The target was the UPF0250 protein MESMUL_06280 from Sutterellaceae.

Target sequence: MASSDSEKLLKFPSLFPIKVVGVAREGFTSEIHACVLDLVPDFDPESLENRLSSKGNYQSVTVRVIAQSQEHLDQIYLALNKIDGVKFIL

Starting nanobody (VHH), numbered sequentially along the chain: QVQLQESGGGSVQPGGSLTLSCAASGYTSSIATMGWFRQAPGKENEGVAAIISVASFITYADSVKGRFTISRDNAKDTVYLRMNSLKPEDTAIYYCASLVYDSSTAEHIEYWGQGTQVTVSS

This is the structural model for those sequences.
């Protein structure tokens, strides 16, 4: 039924919490921050959350971004995935 | 209330295959991202695979690339993880996670399932 597809379309603009997981290293958070600012000029850097895994081998950085469109969201994911040390994005 | 239910776990010999399912229910809005994490005893929780609802971006952990395939059945709001060429190192509890839009806050909220056990041993 076409109605279920239209009800499940992504809504824009809207807030997306993007979790970027990578090998813990100096500069990981700042590179993610710079990447996001380039694509989301109104990004609030104080909203960025940074956590180490329980054993300290991995770092999880969550950025909360207002994406304007599907293309914009895709660009953000693609750019984050290119950062050195990124292992997974959710 | 949003709920995620994993299924399809079990025991298999090395080289075997399993398919995990994650069914979402209790939502009234779009699901943006669905993915799988796993945690083995004594190991850190790690991301395995994720799919964005438009299927334009799929992420796999390096350790499963080429062996695991994530897919989504849009008609059923279900995500699958087809796991081939399983190794003892793949033994873990596998968790489903998703981002679901909440119209009252204009945010996507993260939800997790309860987990399903996968055991790979000879």

All structures and binding outcomes below came from computed predictions, and none was measured.

Variant Y27->Q/T59->W. Predicted outcome: loss of affinity. In the starting design, Y27 in CDR1 hydrogen-bonded to target K8, and T59 in CDR2 rested against target F88. The variant could not be placed reliably on the target, so its contacts were unknown. Tryptophan may have been too bulky beside F88, but either mutation could have been responsible. The starting design remained the running best.

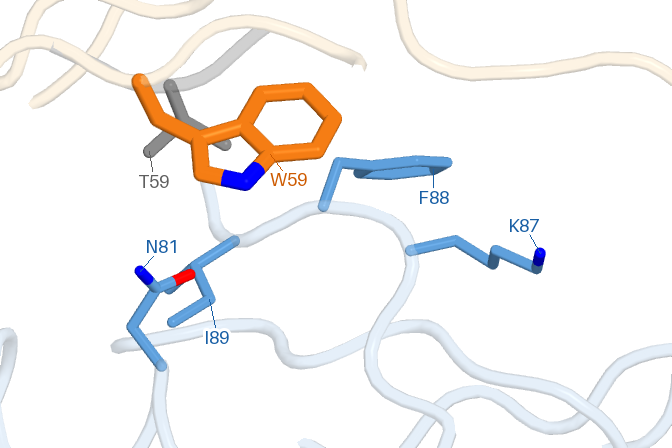
T59->W near target K87, F88 and I89, with the old side chain in gray, the new one in orange and target residues in blue. The close-ups each come from a single predicted structure, whose polar contacts are dashed; some don't hold up in repeat predictions, and the text doesn't count them.

T59->V/E110->Y had no predicted effect on binding to the target. Valine, nearly the same shape as threonine, kept the contact with target F88, suggesting that the hydroxyl was dispensable. In CDR3, E110 had only grazed target K19 and L90, whereas Y110 lay against target P17 and L90 and hydrogen-bonded to their backbones. Binder A106, however, lost its backbone hydrogen bond with target L15, which may have offset the gain. Neither mutation was kept.

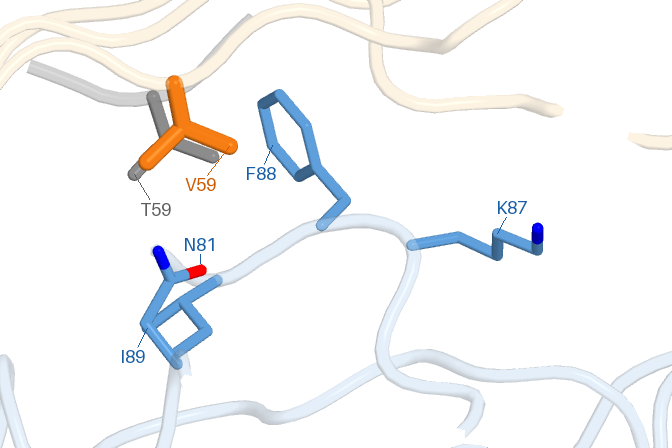
T59->V beside target N81, K87, F88 and I89.

Computationally, the binder carrying S30->T/S56->D bound comparably to the running best. In CDR1, S30 had touched target K8 and L10 and hydrogen-bonded to the L9 backbone; T30 still touched K8 but bonded to the backbones of target E7 and K8. In CDR2, S56 had hydrogen-bonded to target D74, while D56 made little contact, as might be expected between like charges. Binder V54 picked up target F16, Q70 and L73 as contacts elsewhere fell away. The running best was unchanged.

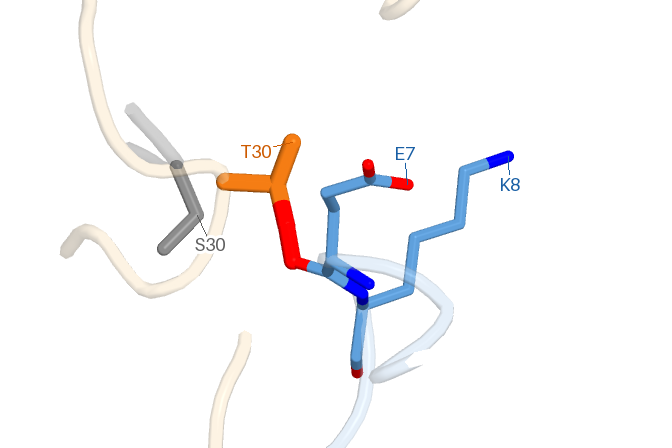
S30->T near target E7 and K8, with the old binder laid onto the new pose.

Note on T33->I/L99->F: predicted binding went up. In CDR1, I33 kept threonine's contact with target L90, now with a fully nonpolar side chain. In CDR3, L99 had leaned on target P17, and the larger F99 met L90 instead. Binder V54 also gained contact with target L10 and F16. Better burial of L90, on a target strand, was a plausible explanation, though the credit could not be divided between the mutations. This variant became the running best.

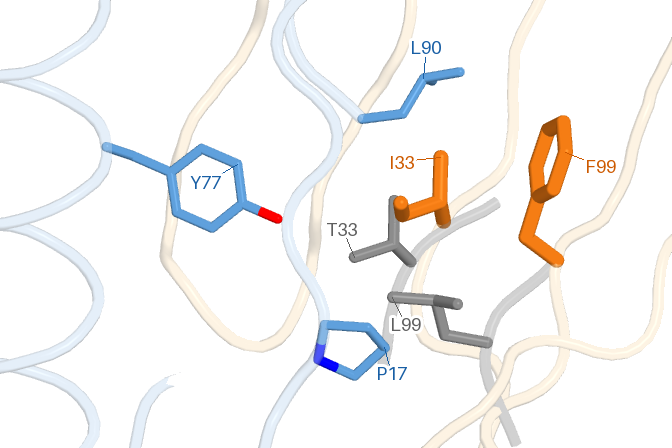
T33->I/L99->F with target P17, Y77 and L90.

S29->D/F99->L was expected to weaken the complex with the target. Position 29 in CDR1 had no consistent target contact, and aspartate there only brushed target K11. Restoring leucine at 99 gave up the contact with target L90 for a marginal one with P17. Binder V54 and A55 also lost target F16 and L73, respectively. This fitted a role for the F99 ring in covering L90, although D29 might have contributed to the loss. The running best stood.

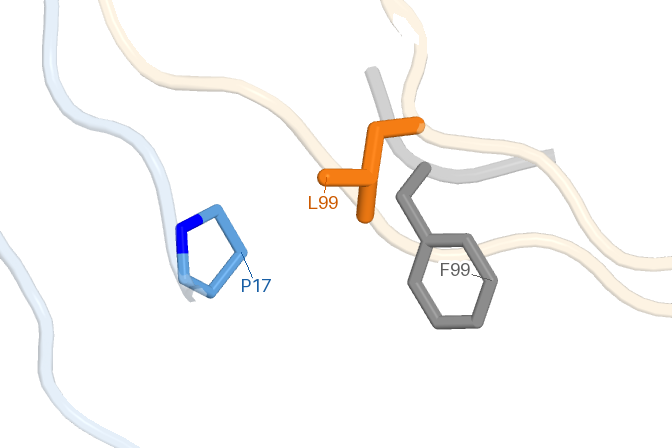
F99->L near target P17, with the old binder laid onto the new pose.

For F57->T, the predicted outcome was a loss of affinity. F57 in CDR2 had spread across Y77, L78 and N81 on a target helix. Threonine scarcely reached Y77, and nearby binder A55 lost target L73. As a lone mutation, this showed that position 57 mattered in the model, probably because a broad aromatic ring covers helix surface that a short polar side chain cannot. F57 was retained.

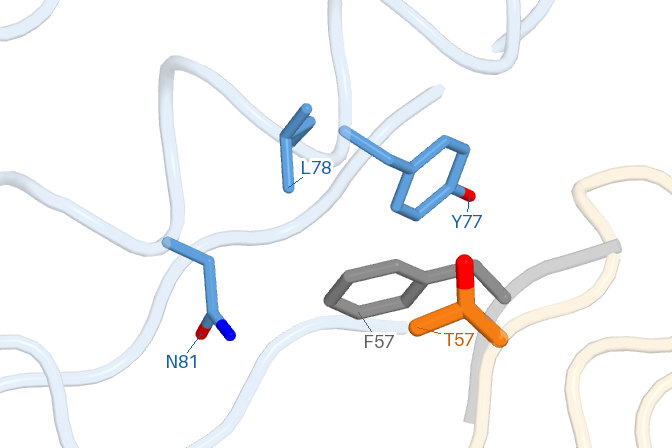
F57->T facing target Y77, L78 and N81.

S30->Y/V54->T was predicted to be unfavorable for binding the target. Y30 touched target K8 and L10 but lacked serine's hydrogen bonds to the backbone of target E7 and K8. In CDR2, V54 had sat among target L10, F16 and L73; T54 kept only L10 of these, adding a backbone hydrogen bond to target Q70. Binder Y101 and H108 lost contacts too. A hydroxyl in this nonpolar patch and the missing bonds at position 30 were both plausible costs. The variant was dropped.

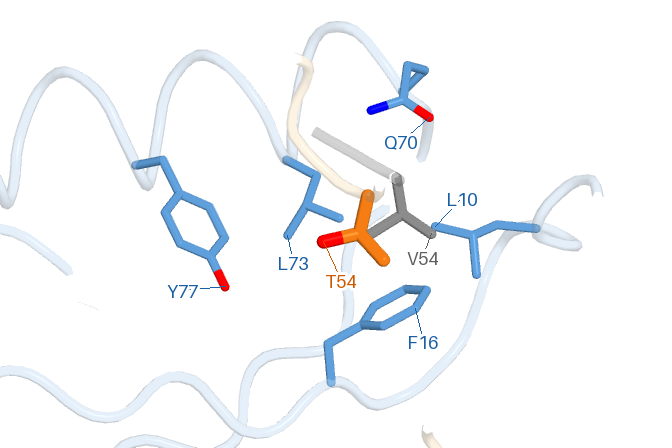
V54->T among target L10, F16, Q70, L73 and Y77.

In the model, the binder carrying A50->G/I52->V bound far less favorably than the running best. Each mutation removed a single carbon from CDR2. A50 had pressed against target F88, which glycine hardly touched, while V52 still met target Y77 as isoleucine had. Binder Y101 lost its hydrogen bond to target S14, and binder H108 lost target F16. The trimming may have left gaps in a close fit, and glycine may also have loosened the backbone. Both original residues stayed.

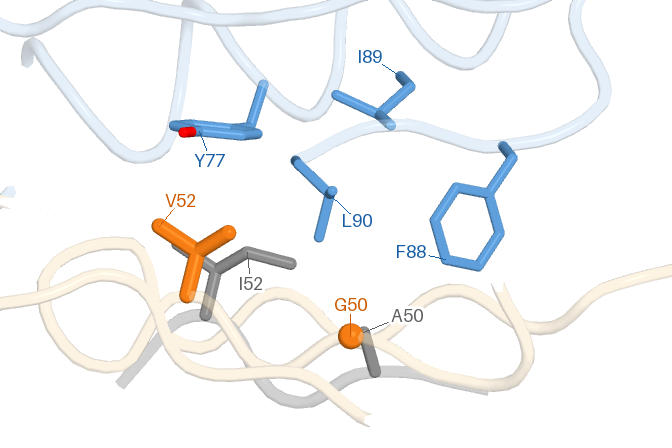
A50->G/I52->V against target Y77, F88, I89 and L90.

With I52->Y, predicted binding went down. Tyrosine kept the contact with target Y77, reached target I89 and hydrogen-bonded to its backbone, but binder A55 came away from target L73. The added contacts thus brought no net benefit. Possibly the ring was too large for the space between the target's helix and strand, and displaced the neighboring part of CDR2. I52 was kept.

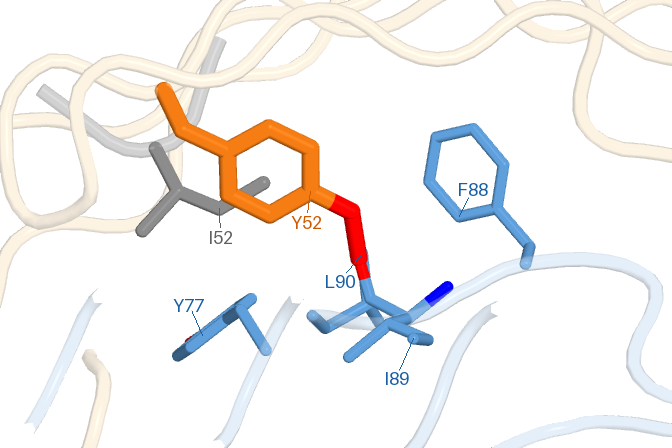
I52->Y beside target Y77, F88, I89 and L90.

T59->W/H108->G was expected to weaken the complex greatly. T59 had contacted target F88, and H108 in CDR3 had lain against target F16 and P17. The prediction gave no trustworthy binding position for the variant. Both variants containing W59 had now behaved this way, which cast suspicion on its bulk without isolating it, since glycine also stripped away the histidine ring. The running best stayed as it was.

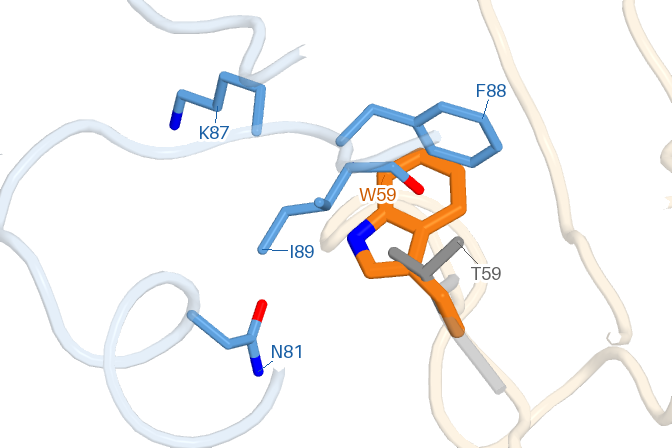
T59->W near target N81, K87, F88 and I89, with the variant laid onto the earlier design's pose.

Variant Y101->L. Predicted outcome: gain of affinity. Y101 in CDR3 had touched target L10, F16 and P17 and hydrogen-bonded to target S14 and the L15 backbone. Leucine retained only the P17 contact, so the contacts did not explain the gain. A smaller nonpolar side chain may simply have fitted this strand with less strain. L101 joined I33 and F99 in the new running best.

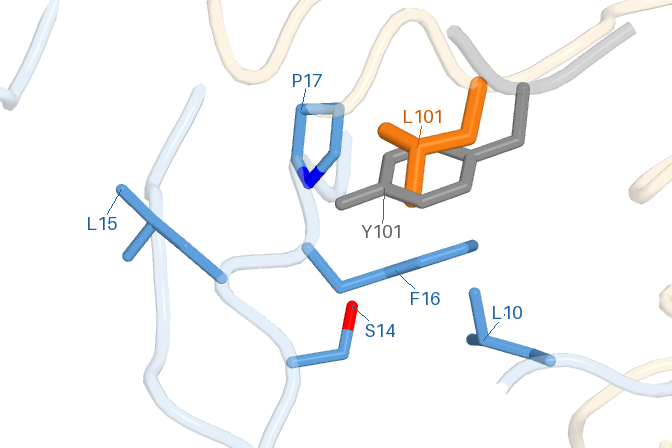
Y101->L with target L10, S14, L15, F16 and P17.

For A32->V/S56->R, the predicted effect on target binding was unfavorable. A32 in CDR1 had touched target F16, but V32 held no lasting contact here. S56, which in the running best hydrogen-bonded to target Q70, gave way to an arginine that lay along Q70 and formed a salt bridge with target D74. The charges were complementary, but an exposed salt bridge often repays little of the cost of ordering a long side chain. The pair was not adopted.

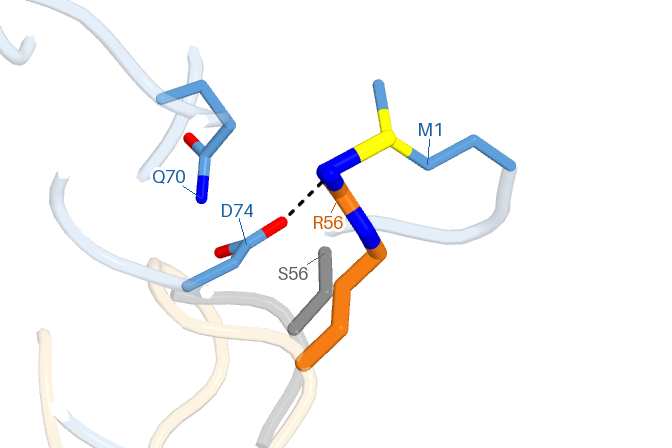
S56->R near target Q70 and D74.

Computationally, Y27->V/I33->P bound much less favorably than the running best. Y27 no longer had a stable target contact by this stage, and valine had none either. P33 still touched target L90, but binder A32 lost target F16 and framework residue F37 lost L90. A new salt bridge from binder E110 to target K19 did not compensate. Proline may have distorted the backbone, or Y27 may have been supporting CDR1 from within. Neither mutation was carried forward.

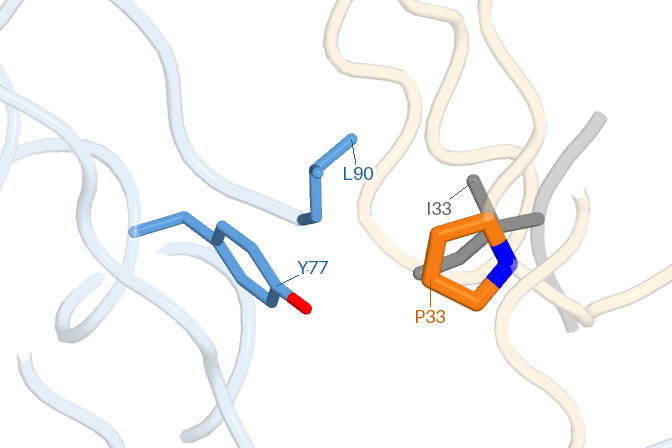
I33->P beside target Y77 and L90.

Note on S53->A/F57->I: predicted binding fell sharply. Binder position 53 in CDR2 made no regular target contact as either serine or alanine. I57 kept target Y77 but lost L78 and N81, and binder S56 lost its hydrogen bond to target Q70. Together with F57->T, this suggested that position 57 needed the ring's reach as well as its hydrophobicity, although A53 may have added an indirect cost. The running best was retained.

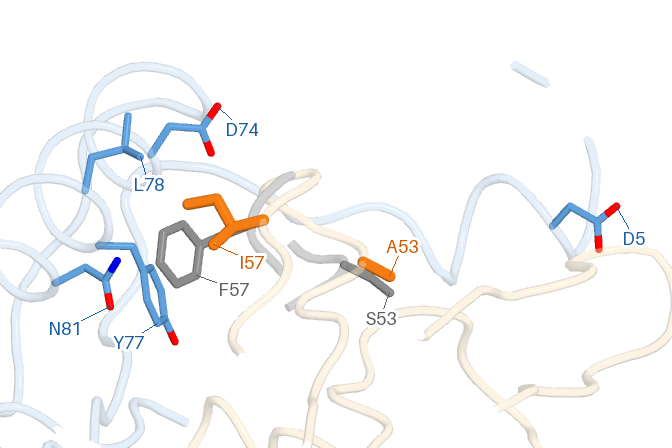
S53->A/F57->I with target D5, D74, Y77, L78 and N81.

A55->P/F57->N was expected to weaken the complex substantially. In CDR2, A55 had contacted target L73 and Y77, alongside F57 on the same helix. No dependable arrangement of the complex emerged for the variant. Asparagine removed the ring, as the earlier mutations at 57 had, and proline could have bent the loop away from the helix; their effects could not be separated. The variant was set aside.

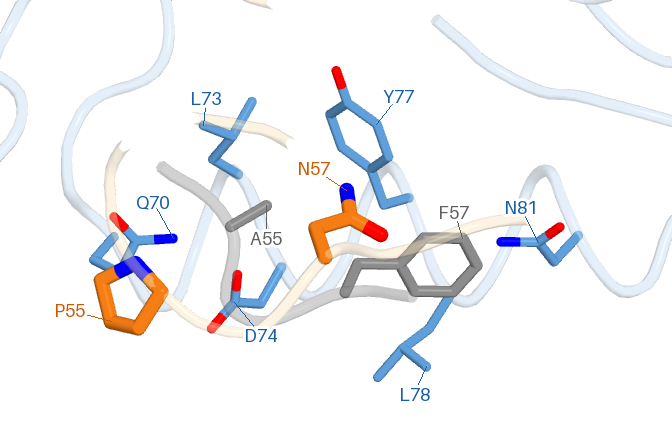
A55->P/F57->N along target Q70, L73, D74, Y77, L78 and N81.

For A32->V alone, the predicted outcome was no change in affinity. Valine touched target F16 just as alanine had. Binder F57 gained target I89 and binder E107 formed a salt bridge with target R64, while binder F99 lost target L90 and framework residue E44 lost target K55. The extra bulk seemed tolerated, which pointed to R56 as the likelier liability in A32->V/S56->R. The running best did not change.

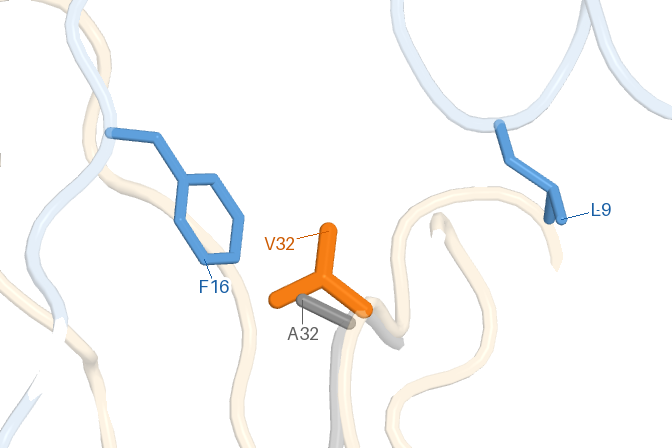
A32->V near target L9 and F16.

A32->V/S53->T was predicted to favor binding to the target. V32 again met target F16, and binder T53, like the serine before it, had no persistent target contact. Binder S56 gained side-chain and backbone hydrogen bonds to target D74, and binder F57 reached target I89, though a few other contacts were lost. Since V32 alone had been neutral, T53 appeared to make the difference, at least alongside V32. Its branched side chain may have steadied CDR2 against the helix. Both mutations were kept.

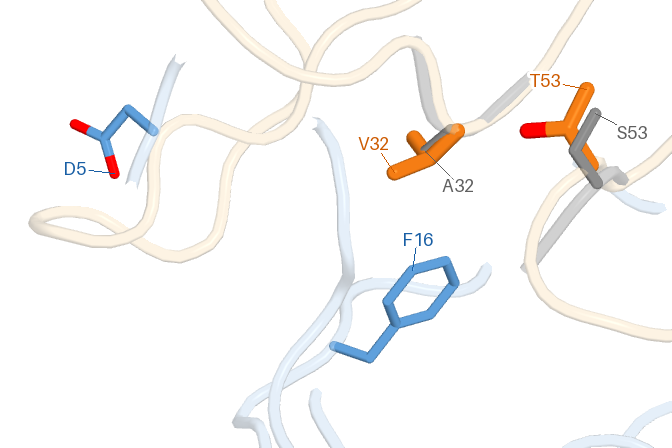
A32->V/S53->T near target D5 and F16.

That variant was the best overall, carrying A32->V/T33->I/S53->T/L99->F/Y101->L. It had a confidently modelled interface and was predicted to bind far better than the starting design.

Final sequence: QVQLQESGGGSVQPGGSLTLSCAASGYTSSIVIMGWFRQAPGKENEGVAAIITVASFITYADSVKGRFTISRDNAKDTVYLRMNSLKPEDTAIYYCASFVLDSSTAEHIEYWGQGTQVTVSS

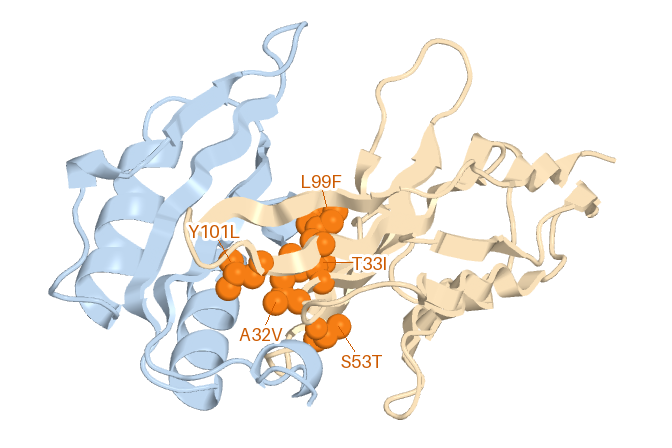
The whole final complex, with the target in pale blue, the binder in pale orange and the side chains that differ from the start as orange spheres.

Against this target, the predictions favored close nonpolar coverage of the strands and the adjacent helix. Target L90 was best served by hydrophobic side chains at binder 33 and 99 (isoleucine and phenylalanine), joined by F37 and I52. Target F88 suited the compact A50 and T59 beside F37. On the helix, binder F57 covered Y77, L78 and N81, with I52 and A55 alongside, and every variant replacing its ring fared worse. Around target L10, F16 and P17, the predictions favored modest aliphatic residues at binder 32, 54 and 101, with H108 retained.

Polar contacts in the best model came from small side chains and charged framework residues: binder S30 bonded to the backbone of target K8 and L9, binder S56 bonded to target D74, and binder D62 and D77 paired with target K87 and K8, respectively, though those salt bridges were never tested by mutation. Threonine was favored at binder 53 despite making no steady contact.

The predictions argued against tyrosine at binder 52 or 101 and a smaller residue at 57. On the weaker evidence of paired mutations, they also disfavored trimming 50 and 52, tryptophan at 59, proline at 33 or 55, glycine at 108, arginine at 56, tyrosine at 30 and a polar residue at 54. Fit appeared to matter more than added contacts.